Interviewer: The target is an endodeoxyribonuclease from Sphingobacterium, with this sequence: MNDSKEIWLPVPNYPNYEVSNQGRVKTLQRTMKSKAGSIAAVNEKIMKGSFSRDGYPIVKISNQLGKKLLKVHRLVAMAFIPNPDNKPQVNHINGVKTDNYTDNLEWVTGKENVTHGYQTDLIKASHGESHYLAKVTDEQVLQIRRMRSEDKLTHQAIADLIGVSRSIVTSILSNKTHRDTL

The starting minibinder is: DDDDDDDDDEEDFTLTLDKNGKPKTINITVNPDPSDEEKAREAIIEAFGPENLTPDDLEEFIAMMYFLLFFQ

Predicted structure:
């Protein structure tokens, strides 16, 4: 199954940029011609971005008012995820701040975000389990890690072979310190 | 007190500039900061060669670059 169809939507108020359902931002191709006949063009390019102090991917984008640093996960959620209750924050369901796929993002209040953080960290620390890892055995965790390190499979390919969500695979592969063994 | 940390992050843009049907491609980091504009000037001059650009050509490309980056 090819699940990786990337969809691009405009960034509101930034007409020269789009954001994808996989957490990428690109500058769009555009061209102008001077009265003297010279031509200049910006080529389309997926932006590298950087990280905020607390580890969120950010991009610096511009419009006629100037430049602004914007968090990628908010851009993805604003473009792809309805927010009828006007919740102010965007949460990463699997806790991985760099996993900005739409299936891993949700609009939350500040209270909901704090509660989610406690449940994810405290349940993992106290019981060795979490709701998003409850479907995966210790042998499957090792198999997932081998599939990535030895077979170089993508997170989605591993998810398909093991039978779990892509966000669960990403969560397992981001835990390089083996917190489950402490 | 750390409000300038994020201003040092750079984004590379690929520009294609064409004078007289001979296109040149440069990679630039564009920030309204004067030092980034000087880097763009140097990249344009290097791509075309200083003998092949008048000062007016250079200023025209700089103005077009800013328009493309900030306006639609």
């Amino acid at each position: 199954m090819n699940d990786s169809k990337e969809i691009w939507l405009p960034v509101p108020n930034y007409p020269n940029y789009e954001v994808s359902n996989q957490g990428r931002v690109k500058t769009l191709q555009r061209t102008m011609k001077s009265k003297a006949g010279s031509i200049a063009a910006v080529n389309e390019k997926i932006m590298k971005g950087s990280f905020s102090r607390d580890g969120y991917p950010i991009v610096k984008i511009s419009n006629q008012l100037g430049k602004k640093l914007l968090k990628v996960h908010r851009l993805v959620a604003m473009a792809f995820i309805p927010n009828p209750d006007n919740k102010p924050q965007v949460n990463h369901i699997n806790g991985v701040k760099t996993d900005n796929y739409t299936d891993n993002l949700e609009w939350v209040t500040g209270k909901e975000n704090v509660t989610h953080g406690y449940q994810t960290d405290l349940i993992k620390a106290s019981h060795g389990e979490s709701h998003y890892l409850a479907k995966v055995t210790d042998e499957q965790v090792l198999q997932i890690r081998r599939m990535r390190s030895e077979d170089k499979l993508t997170h989605q390919a591993i998810a398909d072979l093991i039978g779990v969500s892509r966000s669960i695979v990403t969560s397992i592969l981001s835990n390089k310190t083996h917190r489950d063994t402490l | 007190d750390d409000d300038d940390d994020d201003d040092d992050d750079e984004e590379d843009f690929t520009l294609t500039l064409d004078k007289n049907g001979k296109p040149k491609t440069i990679n630039i980091t564009v920030n309204p900061d004067p030092s980034d504009e000087e880097k763009a000037r140097e990249a344009i001059i290097e791509a075309f060669g200083p003998e092949n650009l008048t000062p007016d050509d250079l200023e025209e490309f700089i103005a077009m670059m800013y328009f493309l980056l900030f306006f639609q």

All structures and binding outcomes here are computed predictions, not measurements.

How does F13Q+L15G+F70N in the binder affect recognition of the target?

Designer: Predicted recognition suffers badly. In the starting design, our template, F13 and L15 rest on target T27 and V42, and F70 on target S62, N63 and G66. The variant has no reliable placement, plausibly because it sheds so much hydrophobic surface.

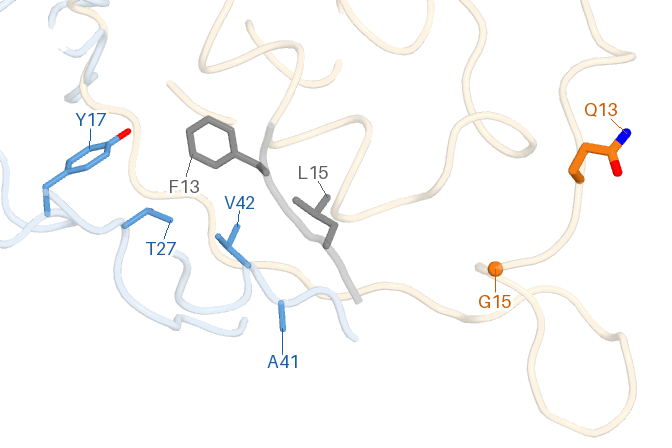
F13Q+L15G overlaid on the template pose near target T27 and V42, with old side chains gray, new ones orange and target residues blue. These views use one predicted model apiece and draw its polar contacts as dashes; the text goes by what most predictions agree on, which may be fewer bonds.

Interviewer: Is D12N+L68E+F70H tolerated without loss of affinity?

Designer: No, predicted affinity drops. Binder L68 covers target R30 to M32 and A40 to V42. In a shifted pose, glutamate forms a salt bridge with target R30 but gives up most of that packing, and binder H70 makes no lasting contact. A backbone hydrogen bond from N12 to target N43 apparently cannot compensate.

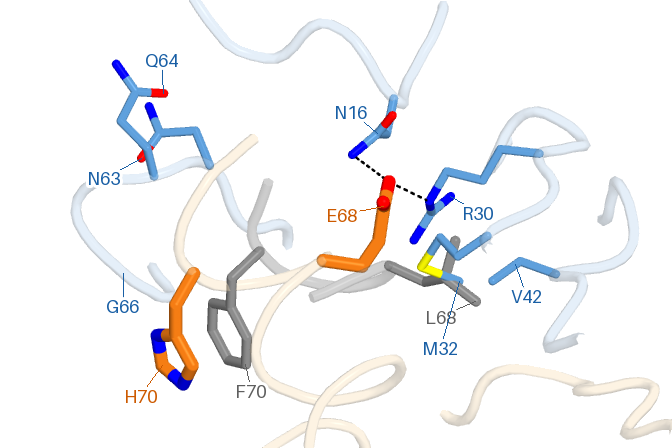
L68E+F70H near target R30, M32 and Q64.

Interviewer: How should N31D+L68F+F70M rank against the template?

Designer: Below it in predicted binding. Binder F68 keeps most of leucine's packing but loses the backbone hydrogen bond to target R30. The pose moves, D31 lets go of target K67, and M70 only grazes target N63. Any of these could contribute.

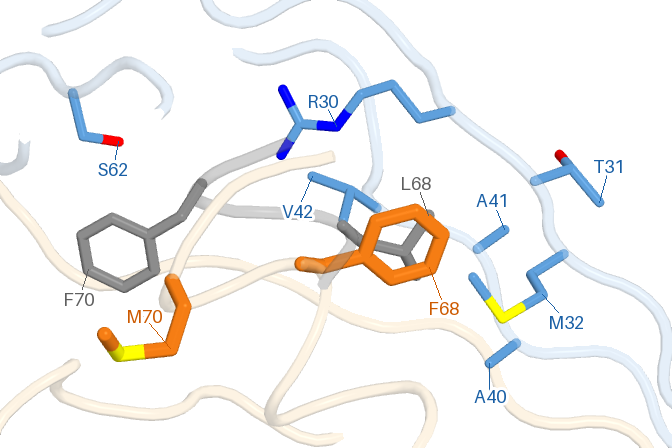
L68F+F70M near target R30, M32, V42 and S62.

Interviewer: Tell me what L15A+L17K+L68F does to affinity.

Designer: It sharply lowers predicted affinity, leaving no dependable pose. Binder L15 and L17 normally lie against target V42 and A40. Shrinking one and charging the other probably suits that nonpolar patch poorly, though L68F may share the blame.

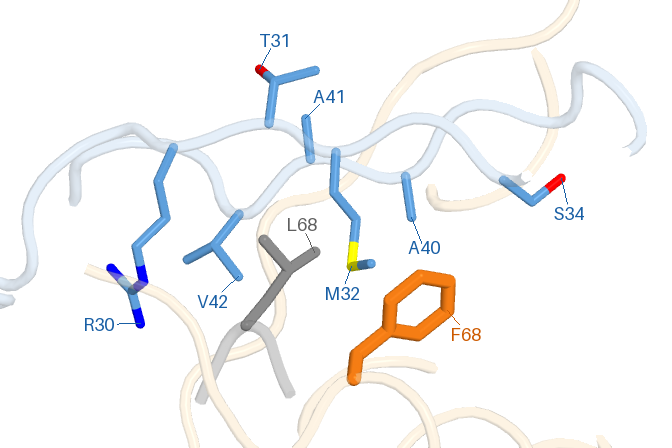
L68F overlaid on the template pose near target M32, A40 and V42.

Interviewer: Is F13R+L15Y+Q72L likely to make the binder stickier?

Designer: No, it is predicted to be far less sticky. The original residues touch target T27, V42 and P15, respectively, and the new contacts are uncertain. Adding a charge and a hydroxyl to the binder strand's packing face may be the problem.

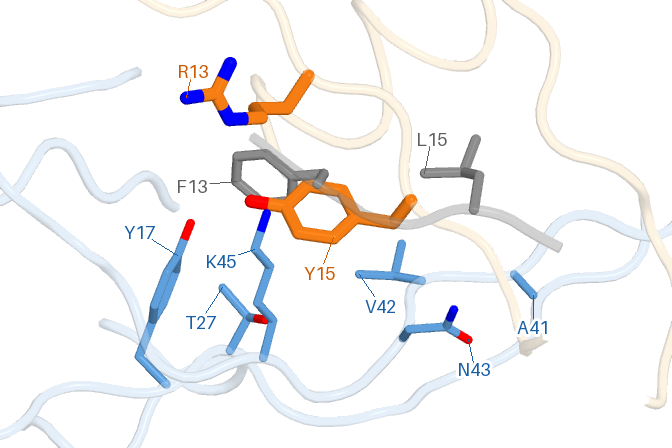
F13R+L15Y near target Y17, T27 and V42.

Interviewer: Does binding rise after D6Y+F13Y+M64Y?

Designer: No, predicted binding stays about flat, so the template stands. In a shifted pose, Y6 gains packing against target S50 to S52 and I58, Y13 moves from target T27 to V42, and Y64 retains target M32 and A40 but loses S34. Gains and losses may cancel.

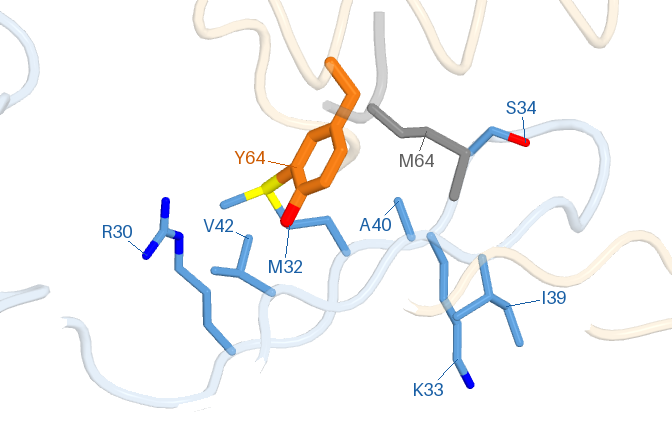
M64Y near target M32, S34, A40 and V42.

Interviewer: What happens to recognition with D9Y+L15F+F71L?

Designer: Predicted recognition improves, and this becomes the template. Binder D9 has no stable partner, whereas Y9 lies against target K60, whose long side chain suits an aromatic ring. Binder position 15 moves from target V42 to A40, while L71 loses a hydrogen bond to target N16.

The binder strand also slides by two residues, so D12, T14 and T16 pair through their backbones with target N43, A41 and I39. This trial cannot credit any one substitution.

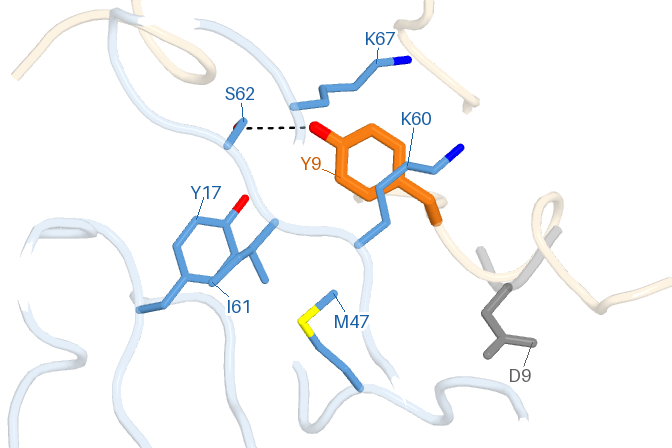
D9Y near target K60, with the old binder overlaid on the new pose.

Interviewer: Does affinity survive D8G+F15L+E60D?

Designer: Yes, predicted affinity is essentially unchanged, and the template stays. Binder L15 still reaches target A40, and D60 touches target S34 without the former hydrogen bond. G8 gives up most contact with target K48 and G49, apparently at little net cost.

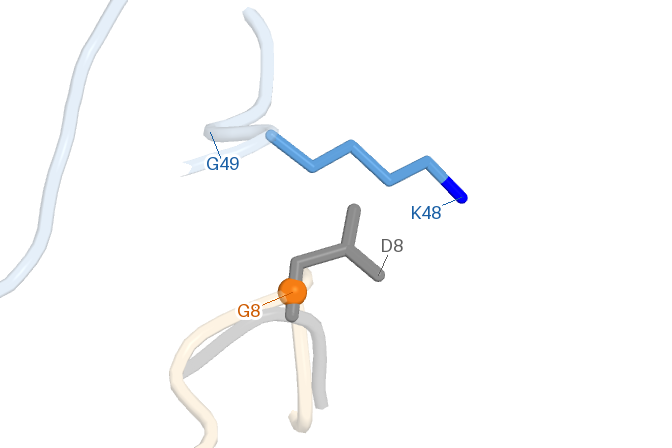
D8G beside target K48 and G49.

Interviewer: Where does D5H+T14W+F70N rank?

Designer: Far below the template in predicted binding, with no trustworthy placement. In the template, D5 touches target S50, T14 hydrogen-bonds to target N43, and F70 covers the stretch around target G66. Tryptophan lacks threonine's hydroxyl and asparagine lacks phenylalanine's ring, so either could be costly.

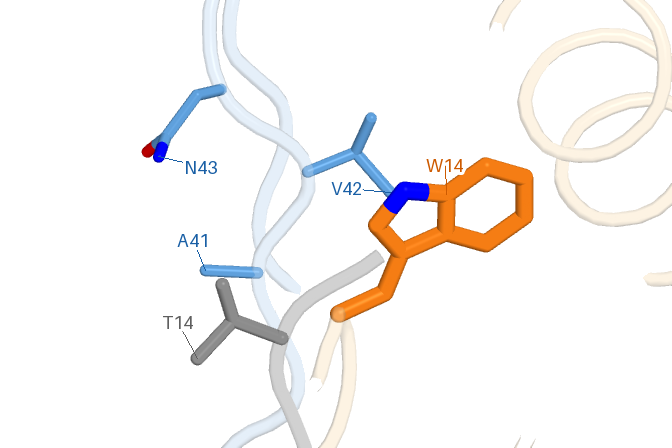
T14W beside target A41, V42 and N43.

Interviewer: What does D12A+T16Y+Q72L do to affinity?

Designer: It lowers computed affinity. Binder A12 keeps the backbone pairing with target N43 but loses aspartate's packing and its salt bridge to target K45. That seems to outweigh Y16's added packing against target I39. Binder position 72 makes only glancing contact either way.

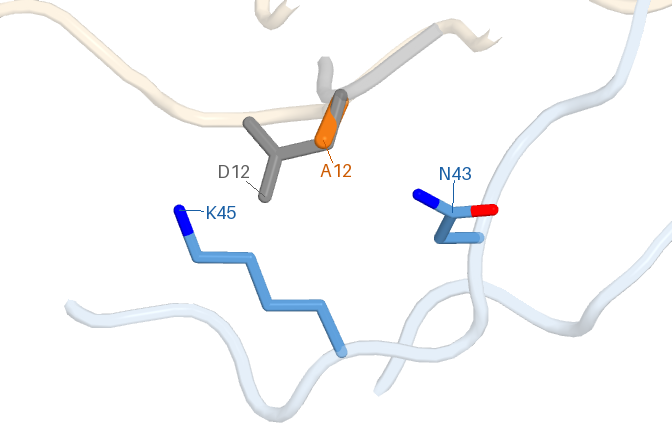
D12A beside target N43 and K45.

Interviewer: Would F15L+E60D+F70Y make the binder stickier?

Designer: No, modelled stickiness is about the same, and the template is kept. As the pose shifts, L15 leaves target A40, D60 stays against target S34, and Y70 retains only target K67. A new salt bridge from binder D4 to target R53 may help offset the losses.

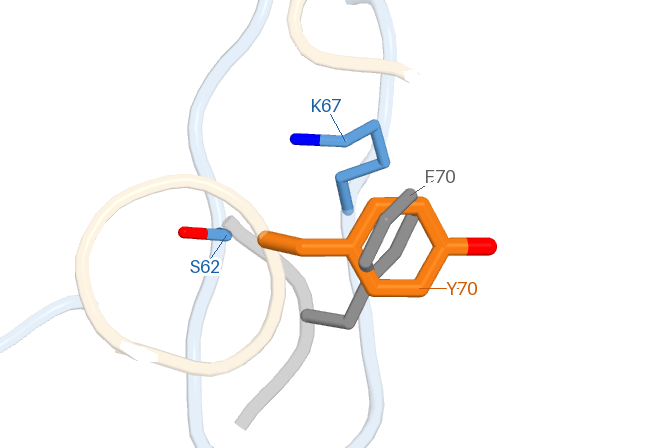
F70Y near target S62 and K67, with the old binder overlaid on the new pose.

Interviewer: Does binding go up with Y9D+F15L+E60D?

Designer: No, predicted binding falls. Binder position 9 trades packing against target K60 for a hydrogen bond to target S50, and the strand slips back toward its starting alignment. Since F15L+E60D also appears in two neutral trials, losing tyrosine is the likeliest cause.

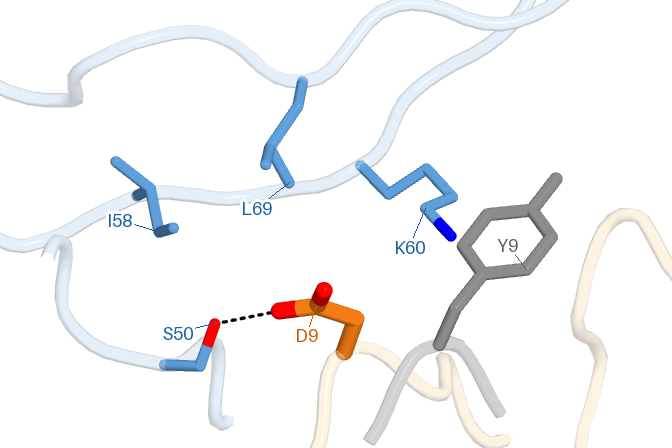
Y9D near target S50 and K60, with the old binder overlaid on the new pose.

Interviewer: Help me understand the effect of T14V+F15V+F70N on recognition.

Designer: Predicted recognition suffers severely, and no clear pose emerges. The binder loses a hydroxyl beside target N43 and rings against target A40 and G66. All three variants containing F70N fare very poorly, which implicates it without isolating it.

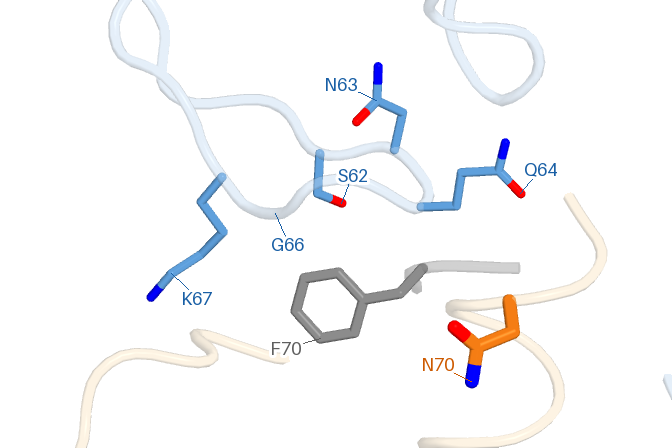
F70N overlaid on the template pose near target S62, Q64 and G66.

Interviewer: Can the binder take D6N+L68A+L71I without losing affinity?

Designer: No, modelled affinity declines. Binder A68 keeps the backbone hydrogen bond to target R30 but loses leucine's packing across target M32, A40 and V42. Binder positions 6 and 71 hardly engage before or after, so the shortened side chain at 68 is the probable cause.

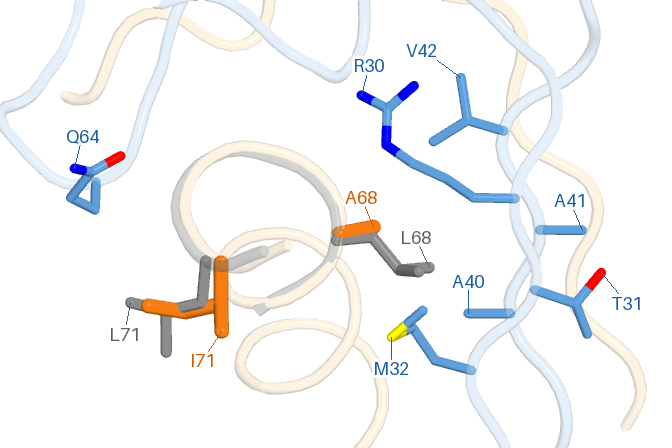
L68A+L71I near target R30, M32, V42 and Q64.

Interviewer: How does D12Y+F13R+M64N compare with the template?

Designer: It ranks far below in predicted binding and cannot be placed reliably. It removes the acid paired with target K45, the ring on target V42, and the methionine over target M32 and A40. Each loss could matter.

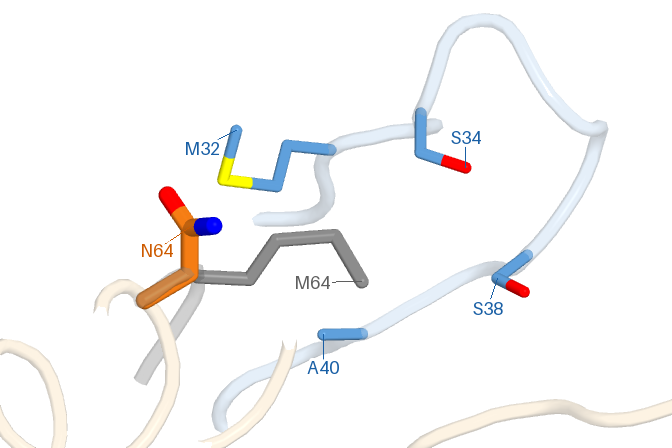
M64N overlaid on the template pose near target M32, S34, S38 and A40.

Interviewer: Tell me how D6E+D8G+L69Q changes affinity.

Designer: It raises predicted affinity, giving a new template. Binder G8 replaces aspartate's packing with a backbone hydrogen bond to target G49, perhaps helped by glycine's flexibility. Binder E6 stays unengaged, and Q69 keeps the backbone bond to target S62. Elsewhere, binder E11 leaves target Y17 and T27 for a salt bridge with R30, and L71 hydrogen-bonds to target N16. D8G also appears in a neutral trial, so the credit belongs to the combination.

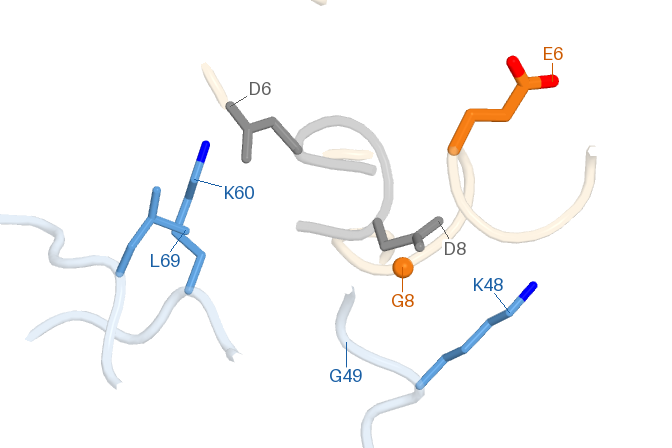
D6E+D8G near target K48, G49 and K60.

Interviewer: Is the binder likely to be stickier with E10N+P23T+T29P?

Designer: No, predicted stickiness is roughly unchanged, so the template stays. These positions at most brush the target, before or after. The pose nevertheless shifts, with binder E6 gaining a salt bridge to target K60 and E11 losing its bridge to target R30. The substituted residues' contacts do not explain that movement.

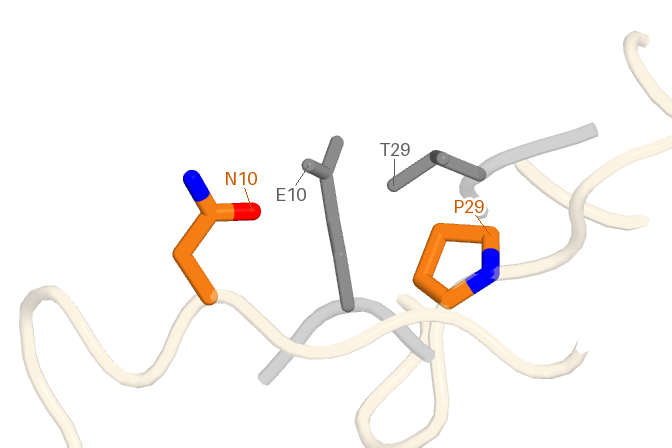
E10N+T29P, with the old binder overlaid on the new pose.

Interviewer: Which design is best overall?

Designer: The one carrying D9Y+L15F+F71L and D6E+D8G+L69Q. It is predicted to bind far better than the start, with a confidently modelled interface.

Its sequence is: DDDDDEDGYEEDFTFTLDKNGKPKTINITVNPDPSDEEKAREAIIEAFGPENLTPDDLEEFIAMMYFLQFLQ

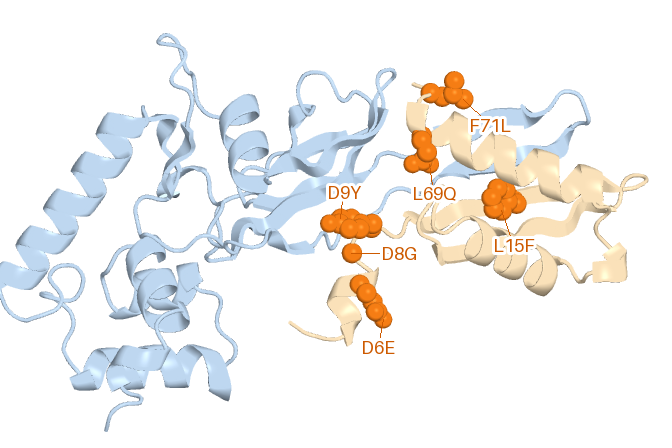
The whole final complex, with the target pale blue, the binder pale orange and side chains that differ from the start as orange spheres.

Interviewer: What does this target want from a binder?

Designer: The predictions favor a strand whose positions 12, 14 and 16 pair with the backbone of target N43, A41 and I39. Along it, they favor aspartate at 12 for target K45, threonine at 14 for target N43, an aromatic at 13 over target V42, and phenylalanine or leucine at 15 over target A40. Just before it, binder Y9 suits target K60, and G8 can pair with target G49.

On the binder helix, they favor methionine or tyrosine at 64 and leucine at 68 over the patch around target M32 and A40, plus phenylalanine or tyrosine at 70 near target S62 to K67.

Because substitutions come in groups, the warnings are inferences. The predictions disfavor losing the binder's acid at 12, glutamine or arginine at 13, small residues or tyrosine at 15, asparagine at 64 or 70, and alanine, glutamate or phenylalanine at 68.